Q: The target is a transcriptional regulator from Bacillales.

Target sequence: MNEFTGNQKAIHIFENLSPYFQGLGDPIRQQIIALLIDKESMNVTQIAEHIPMSRPTVSHHLKILRQAGLLTVQKKGTEMYYRLEFNDAISLMKQLVQFVEEECQY

Starting antibody Fv: VH: QVQLVQSGAEVKKPGASVKVSCKASGYTLTFGLINWVRQAPGQGLEWMGDINLLNGETQYDKKFQGRVTMTRDTSISTAYMELSRLRSDDTAVYYCARELADEGYYGQFVVWGQGTTVTVSS VL: DIQMTQSPSFLSASVGDRVTITCRASQGIDDYLAWYQQKPEKAPKRLIYAADKLDSGVPSRFSGSGSGTEFTLTISSLQPEDFATYYCQQYADEYTTFGQGTKLEIK

Predicted structure:
């Protein structure tokens, strides 16, 4: 019975992952992420050409993803360019997988 | 209940810098944006920029680019805004305001600090 | 840059009146618009988000409408505590902007 130690560790891992889960938990944002996987970066206009939403809606989802720490933004001239930033999310997801493999019976 | 508590009023001379702090009370600042908004006497609200508490990334309105620096220290739940090379028209109340990562609150200012009066005079 | 234009800049009305404040965006912002109330020497308080959704605890006499570029805030029956300055805010993209404000004075 390791409920106290395992429970506390699991809660901590989930709390740290929560922003990333909230950012990824929308079909439109998932499509935006998929577009960016093999790109250096894209601006709002380029992204909106591939997403069946208005430009203001795409821009708003990009802000949500940046706030969640899943994108970074760089201003180039008058345009904002967005790039995936998954390093911290990947590290935390690996910790979750490792925790499950080490502490849970399945 | 979440509150944002800002540092006290400042009087500065032209050319100086000011650093305003914004500390969360009753809530740990680990995620979301802190926005900075100023209001000159008798004027409207002016957004200055934001900082992402998760990773420290910032965005600044171009009017303030090069003069403003926003930082945070998550260990003490505090965000900072520093404005350099002050001018008399920087006299204003400076607010910090918080967005939350919730579907109804993205990009909006839910919790506001009480404001910090900065006076720039010769 | 998305510019937000409020009208009127000043409004004088009596208790019980219906008042309407308008806000126009220089380009489409869908429904990414919020309304704030600011009383003297206080920080702004959010009233409405997503153009027409009332914040928790806001009296039902307040309502918002509009989408795209034209938006309104309506107070159906003005109360003495509604004396304040009102701001719209667009939050459609990375840079947010406020309208210049509408000062509501009670006769």
């Amino acid at each position: 019975m390791n409920e106290f130690t395992g429970n506390q560790k699991a809660i901590h891992i989930f709390e740290n992952l929560s922003p990333y889960f909230q950012g990824l938990g929308d079909p439109i944002r998932q499509q935006i992420i998929a577009l960016l996987i093999d790109k250096e970066s894209m601006n709002v206009t380029q992204i909106a050409e591939h997403i069946p939403m208005s430009r203001p809606t795409v821009s708003h989802h990009l802000k949500i993803l940046r706030q969640a720490g899943l994108l970074t933004v760089q201003k180039k001239g008058t345009e904002m360019y967005y790039r995936l930033e998954f390093n911290d999310a990947i590290s935390l997801m690996k910790q979750l997988v490792q925790f499950v493999e080490e502490e849970c019976q399945y | 209940q979440v509150q944002l508590v800002q540092s006290g009023a400042e009087v500065k001379k032209p050319g100086a810098s000011v650093k305003v702090s914004c500390k969360a009370s009753g809530y740990t600042l680990t995620f979301g944006l802190i926005n900075w908004v100023r209001q000159a006497p008798g004027q409207g609200l002016e957004w200055m920029g934001d900082i992402n508490l998760l990773n420290g990334e910032t965005q600044y309105d171009k009017k303030f680019q090069g003069r403003v620096t926003m930082t945070r220290d998550t260990s003490i739940s505090t965000a900072y805004m520093e404005l350099s090379r002050l001018r008399s028209d920087d006299t204003a109340v400076y607010y910090c305001a918080r967005e939350l990562a919730d579907e109804g609150y993205y990009g909006q200012f839910v919790v506001w600090g009480q404001g910090t009066t900065v006076t720039v005079s010769s | 840059d998305i510019q937000m234009t409020q009208s009127p800049s000043f409004l004088s009305a009596s208790v019980g009146d219906r008042v309407t404040i308008t806000c126009r965006a220089s380009q489409g912002i869908d429904d990414y618009l919020a309304w704030y109330q600011q009383k003297p020497e206080k920080a702004p308080k959010r009233l409405i988000y997503a153009a027409d959704k009332l914040d928790s605890g806001v009296p039902s006499r307040f309502s918002g409408s509009g989408s795209g570029t034209e938006f309104t805030l309506t107070i159906s029956s003005l109360q003495p505590e509604d004396f304040a300055t009102y701001y719209c805010q667009q939050y459609a993209d990375e840079y947010t902007t406020f309208g210049q404000g509408t000062k509501l004075e009670i006769k």

A: All structures and binding effects discussed here are predicted by computation, not measured.

Q: With the heavy chain (HC) and light chain (LC) each numbered sequentially, what does F to Y at HC position 31 do?

A: Predicted binding is about the same. Both rings rest against target P19, and the new hydroxyl hydrogen-bonds to target Q22 without evident benefit. The starting design remains the running best.

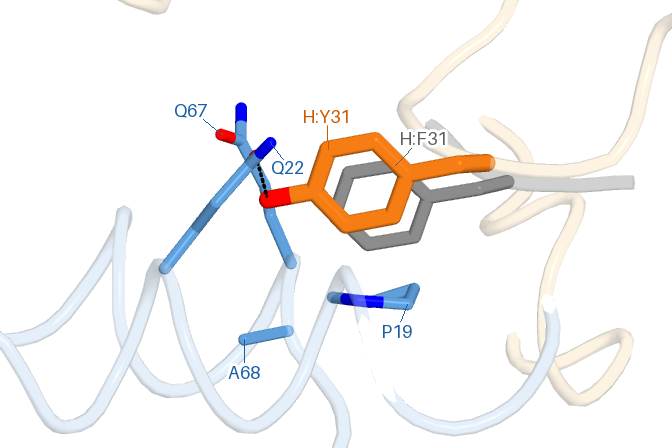
F to Y at HC position 31 near target P19, Q22, Q67 and A68, with the old side chain gray, the new one orange and target residues blue. These views use one predicted model apiece and draw its polar contacts as dashes; the text counts only contacts that most of the models share.

Q: What about L to V at HC position 100 with A to G at 101?

A: The pair is neutral and is not kept. Neither residue at HC 100 holds a steady contact, and glycine gives up only HC A101's faint touch on target Q22.

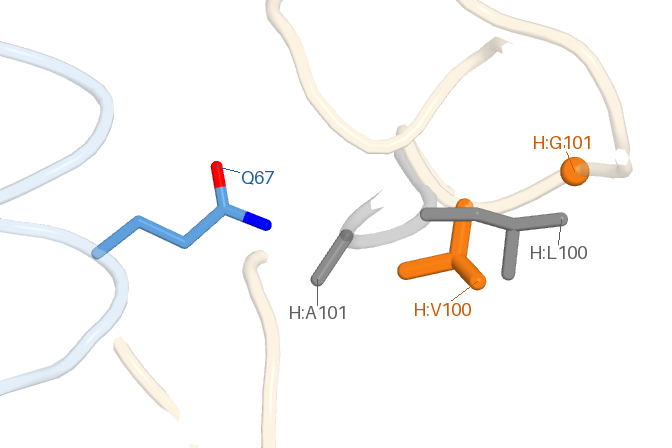
L to V at HC position 100 and A to G at 101 near target Q67, with the old binder overlaid on the new pose.

Q: And L to Y at HC position 33 with A to V at 101?

A: This predicted gain becomes the running best. HC L33 lies against target Q67, whereas tyrosine reaches both K63 and Q67 and hydrogen-bonds to their backbones. HC V101 trades alanine's brush with target Q22 for packing against K63 and I64 and a backbone hydrogen bond to Q67. HC E57 also gains a salt bridge to target R66. The larger side chains may fit this helix more closely, but neither earns the credit alone.

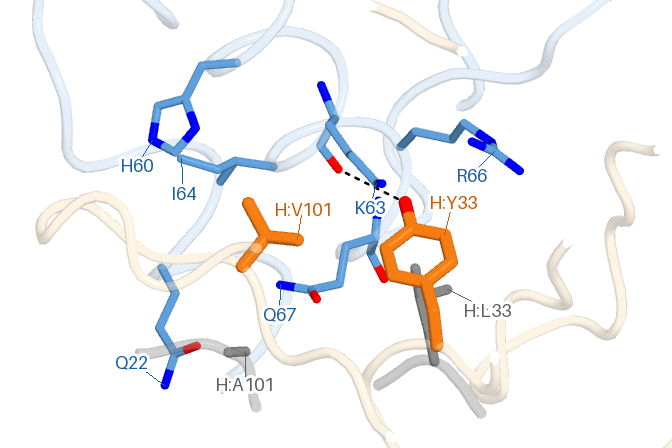
L to Y at HC position 33 and A to V at 101, near target K63, I64 and Q67.

Q: How does D to E at LC position 30 fare with A to P at 92?

A: The prediction is level, so the running best stands. Either acid hydrogen-bonds to target S54 and T57, and both positions still lean on target P56.

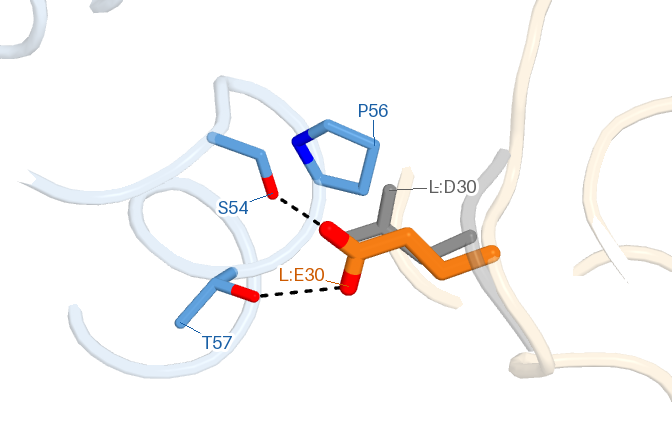
D to E at LC position 30, near target S54, P56 and T57.

Q: What follows from E to I at HC position 103 with I to Y at LC position 29?

A: A predicted loss, and both are dropped. HC E103 forms a salt bridge with target R29, despite the like charge of target D26 nearby; isoleucine only grazes target Q22. LC 29 hardly reaches target P56 either way, so the missing bridge is the likelier cause.

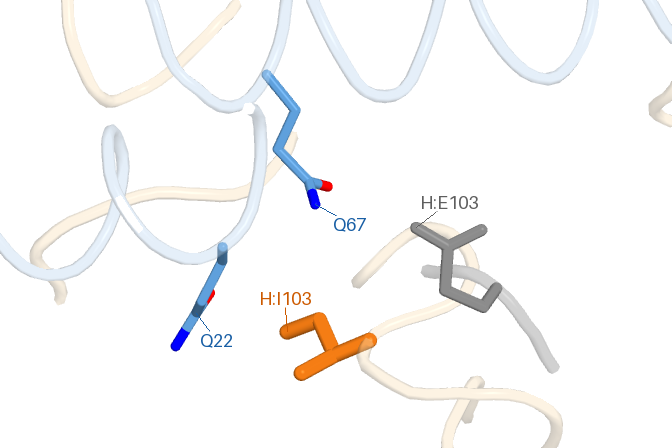
E to I at HC position 103 near target Q22 and Q67, with the old binder overlaid on the new pose.

Q: And E to D at HC position 103 alone?

A: It makes no appreciable difference and is not adopted. The shorter acid still pairs with target R29 and still sits near D26.

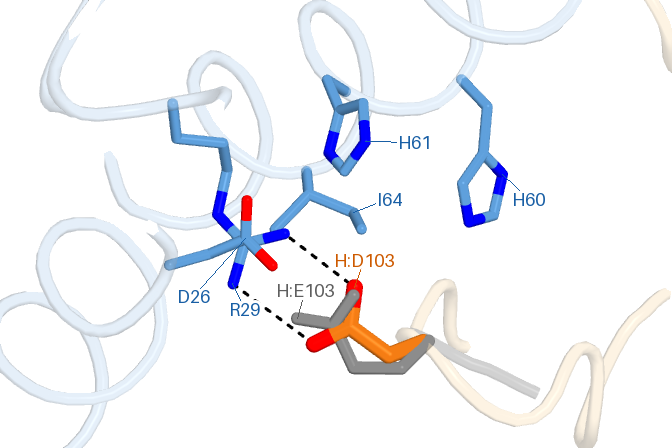
E to D at HC position 103, near target D26 and R29.

Q: What does N to V at HC position 52 do?

A: It brings a predicted gain and joins the running best. Asparagine hydrogen-bonds to the backbone of target R66, while valine nestles against R66 and Q67. Their side chains have nonpolar stretches, and covering those is plausibly worth more than the lost bond.

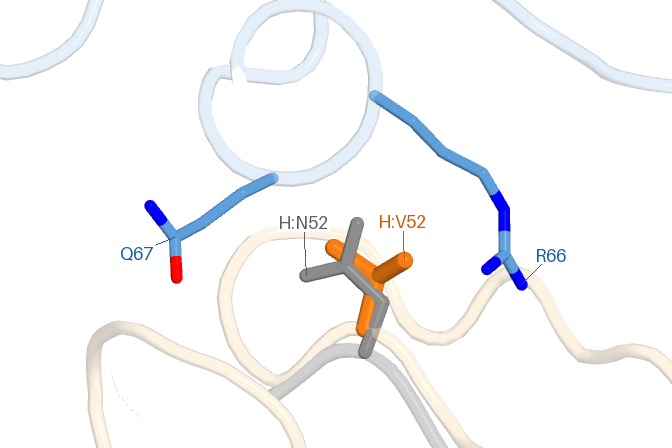
N to V at HC position 52, near target R66 and Q67.

Q: What about G to E at HC position 32 with E to A at 103?

A: The predicted loss is large, and neither is kept. Alanine loses the bridge to target R29. HC G32 brushes target Q67, but glutamate finds no steady partner, and neighbouring HC Y33 loses its hydrogen bond to the Q67 backbone. Either change could be responsible.

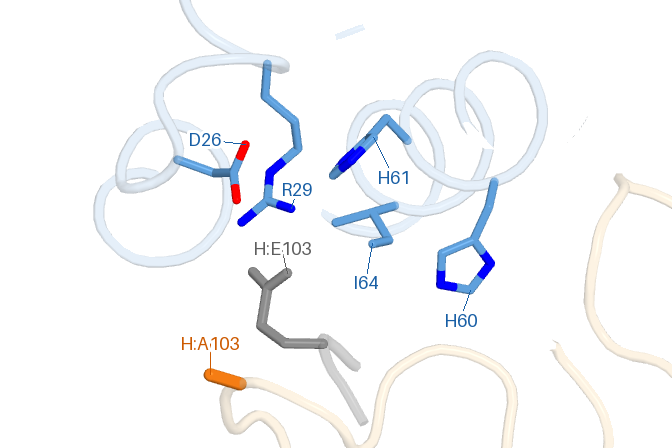
E to A at HC position 103, near target D26 and R29.

Q: And Y to L at HC position 33 with D to F at 50?

A: This trial comes out even, leaving the running best in place. Leucine keeps only the packing on target Q67. Phenylalanine replaces a salt bridge to target R66 with packing against K63 and R66, and HC Q59 gains a hydrogen bond to that arginine. The new contacts may offset the lost ones.

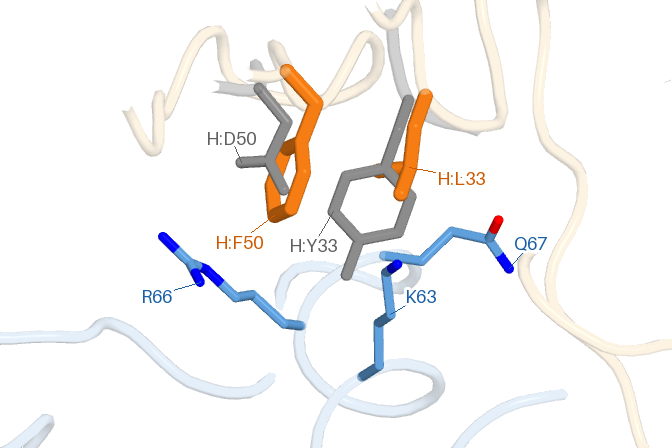
Y to L at HC position 33 and D to F at 50, near target K63, R66 and Q67.

Q: What happens with E to K at HC position 99 and L to K at 100?

A: A large predicted loss rules the pair out. HC E99's salt bridge to target K63 disappears, as does HC L100's slight touch on target Q67. The binder shifts, and HC Y33 lets go of target K63. Two added positive charges probably suit that lysine's surroundings poorly.

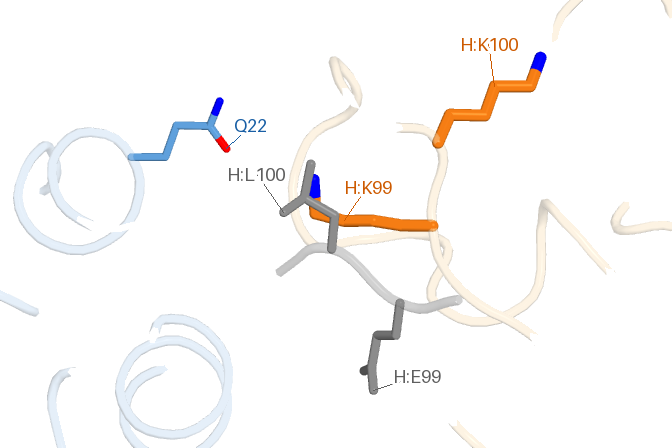
E to K at HC position 99 and L to K at 100 near target Q22, with the old binder overlaid on the new pose.

Q: How about D to S at LC position 30 with Y to P at 32?

A: Predicted binding holds steady, and the running best stays. Serine loses the hydrogen bond to target S54, and proline gives up tyrosine's packing on target P56, T57 and H60. The contacts do not explain why this costs so little.

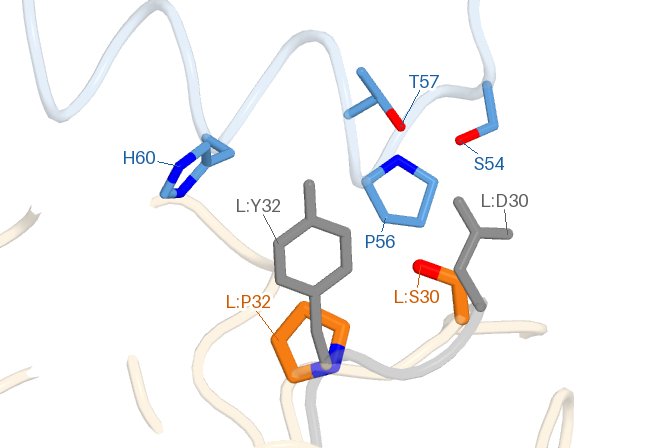
D to S at LC position 30 and Y to P at 32, near target S54, P56, T57 and H60.

Q: And D to S at HC position 102?

A: That alone gives a large predicted loss and is discarded. HC D102 makes a backbone hydrogen bond to target H60; serine has no stable contact, and the binder moves. Since serine has the same backbone, aspartate may act indirectly by holding the loop in shape.

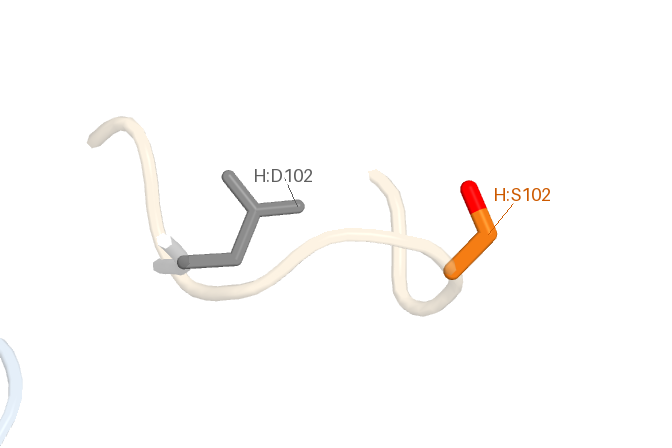
D to S at HC position 102, with the old binder overlaid on the new pose and no target residue close enough to draw.

Q: What does E to D at HC position 103 do now that HC V52 is present?

A: Again it is neutral and is not taken up. Both the bridge to target R29 and the closeness to D26 persist.

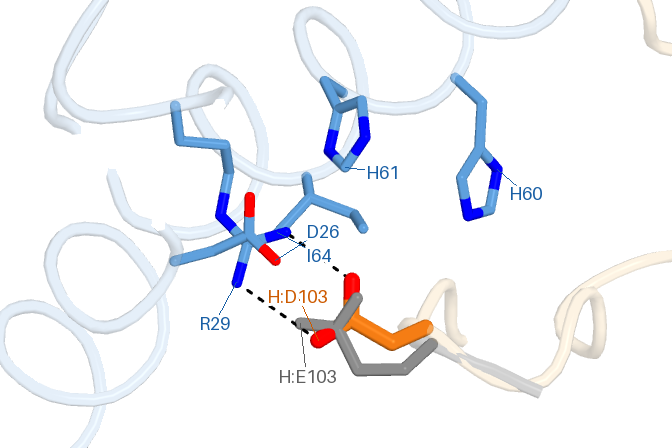
E to D at HC position 103, near target D26, R29 and H60.

Q: What about V to W at HC position 52 with D to L at 102?

A: The result is a large predicted loss, so both are set aside. No reliable binding arrangement emerges, leaving the new contacts unknown. Tryptophan may crowd valine's place beside target R66 and Q67, but losing HC D102 could suffice, as the serine trial suggests.

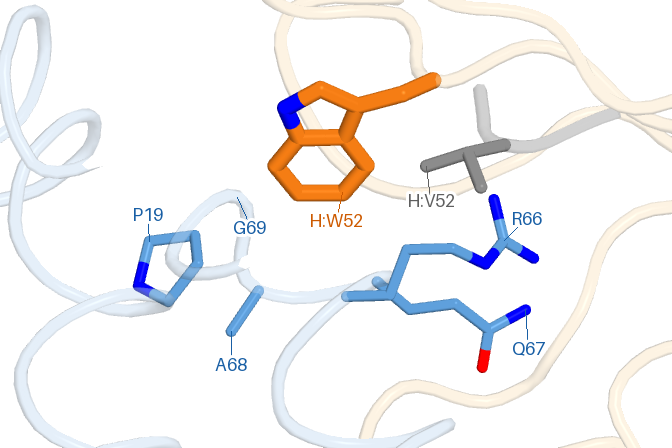
V to W at HC position 52, near target R66, Q67 and A68.

Q: And E to D at both HC positions 57 and 103?

A: Together they yield a predicted gain and form the new running best. HC D57 keeps glutamate's salt bridge to target R66, packing on T72 and hydrogen bond to the V73 backbone, and adds a backbone hydrogen bond to R66. HC D103 still pairs with target R29. As that change is neutral alone, the benefit probably comes from HC D57 or the combination.

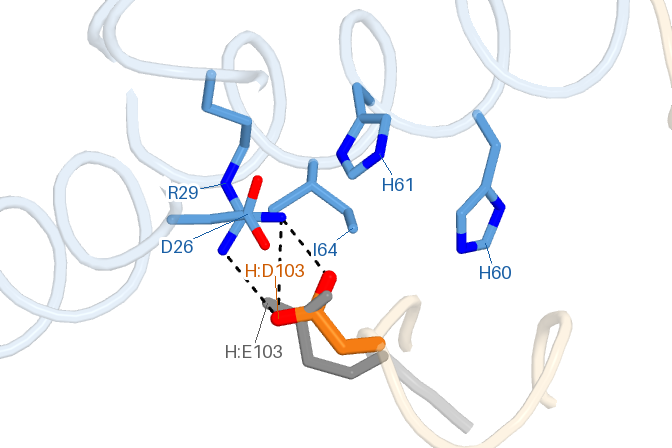
E to D at HC position 103, near target D26, R29 and I64.

Q: How does D to Y at HC position 103 fare with Y to F at 105?

A: There is no clear predicted gain or loss, and neither is carried forward. Tyrosine exchanges the salt bridge for packing on target Q22, R29 and I64 and a hydrogen bond to the Q22 backbone, which may compensate. HC D102 loses its bond to target H60, which HC 105 only skims with either ring.

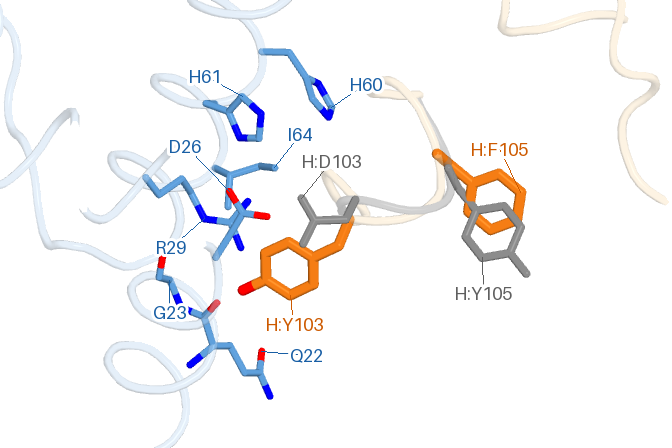
D to Y at HC position 103 and Y to F at 105, near target Q22, R29, H60 and I64.

Q: What follows from G to Q at HC position 32 with D to N at 57?

A: A large predicted loss, so the running best holds. Glutamine reaches target P19 and Q22, but asparagine loses aspartate's bonds to target R66 and V73, and the binder shifts. The missing charge, the bulk replacing glycine, or both may be at fault.

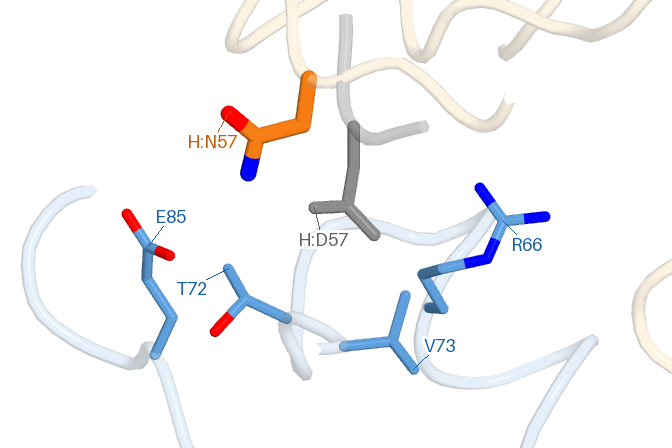
D to N at HC position 57, near target R66, T72, V73 and E85.

Q: And D to P at HC position 57 with L to Y at 100?

A: This pair shows a predicted loss and is not kept. Unlike leucine, tyrosine hydrogen-bonds to target Q22 and packs against Q67. Proline, lacking both charge and a backbone NH, retains only a glancing contact with target R66, which probably outweighs those additions.

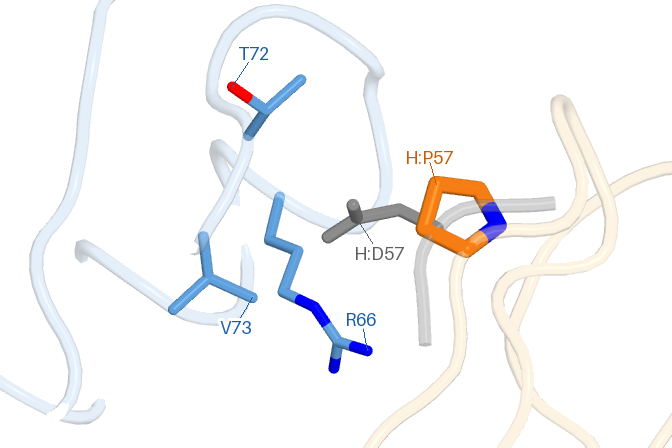
D to P at HC position 57, near target R66, T72 and V73.

Q: Which design is best overall?

A: The one carrying HC Y33, V52, D57, V101 and D103, with the LC unchanged. It shows a large predicted gain over the start, and its interface is modelled with confidence.

Final sequence: VH: QVQLVQSGAEVKKPGASVKVSCKASGYTLTFGYINWVRQAPGQGLEWMGDIVLLNGDTQYDKKFQGRVTMTRDTSISTAYMELSRLRSDDTAVYYCARELVDDGYYGQFVVWGQGTTVTVSS VL: DIQMTQSPSFLSASVGDRVTITCRASQGIDDYLAWYQQKPEKAPKRLIYAADKLDSGVPSRFSGSGSGTEFTLTISSLQPEDFATYYCQQYADEYTTFGQGTKLEIK

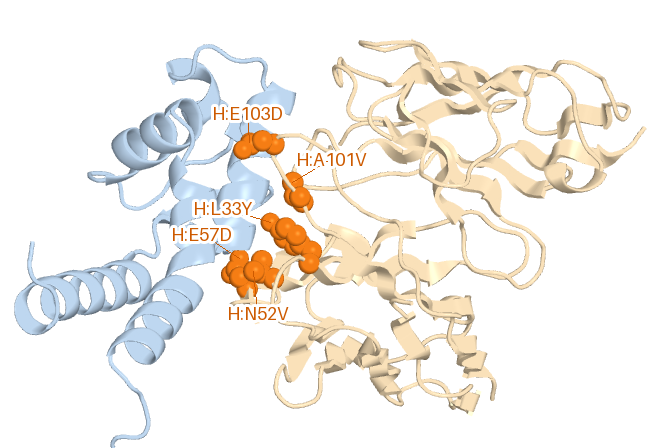
The whole final complex, with the target pale blue, the binder pale orange and side chains that differ from the start as orange spheres.

Q: What does this target want from a binder?

A: The predictions favor acids facing its basic residues: HC D50 and D57 at target R66, and HC E99 at target K63. They also favor close packing along the target helix from K63 to Q67, supplied by HC Y33 and the compact, nonpolar V52 and V101, although HC L33 with F50 serves about as well. HC 102 is best left as aspartate, while HC 103 appears to need contact with target R29, through an acid or a tyrosine. The LC covers target S54 to H60 and tolerates the changes tried at its positions 30, 32 and 92.

The predictions argue against lysines at HC 99 and 100, removing the acid at HC 57, tryptophan at HC 52 and replacing HC G32, though each of these warnings rests on paired changes.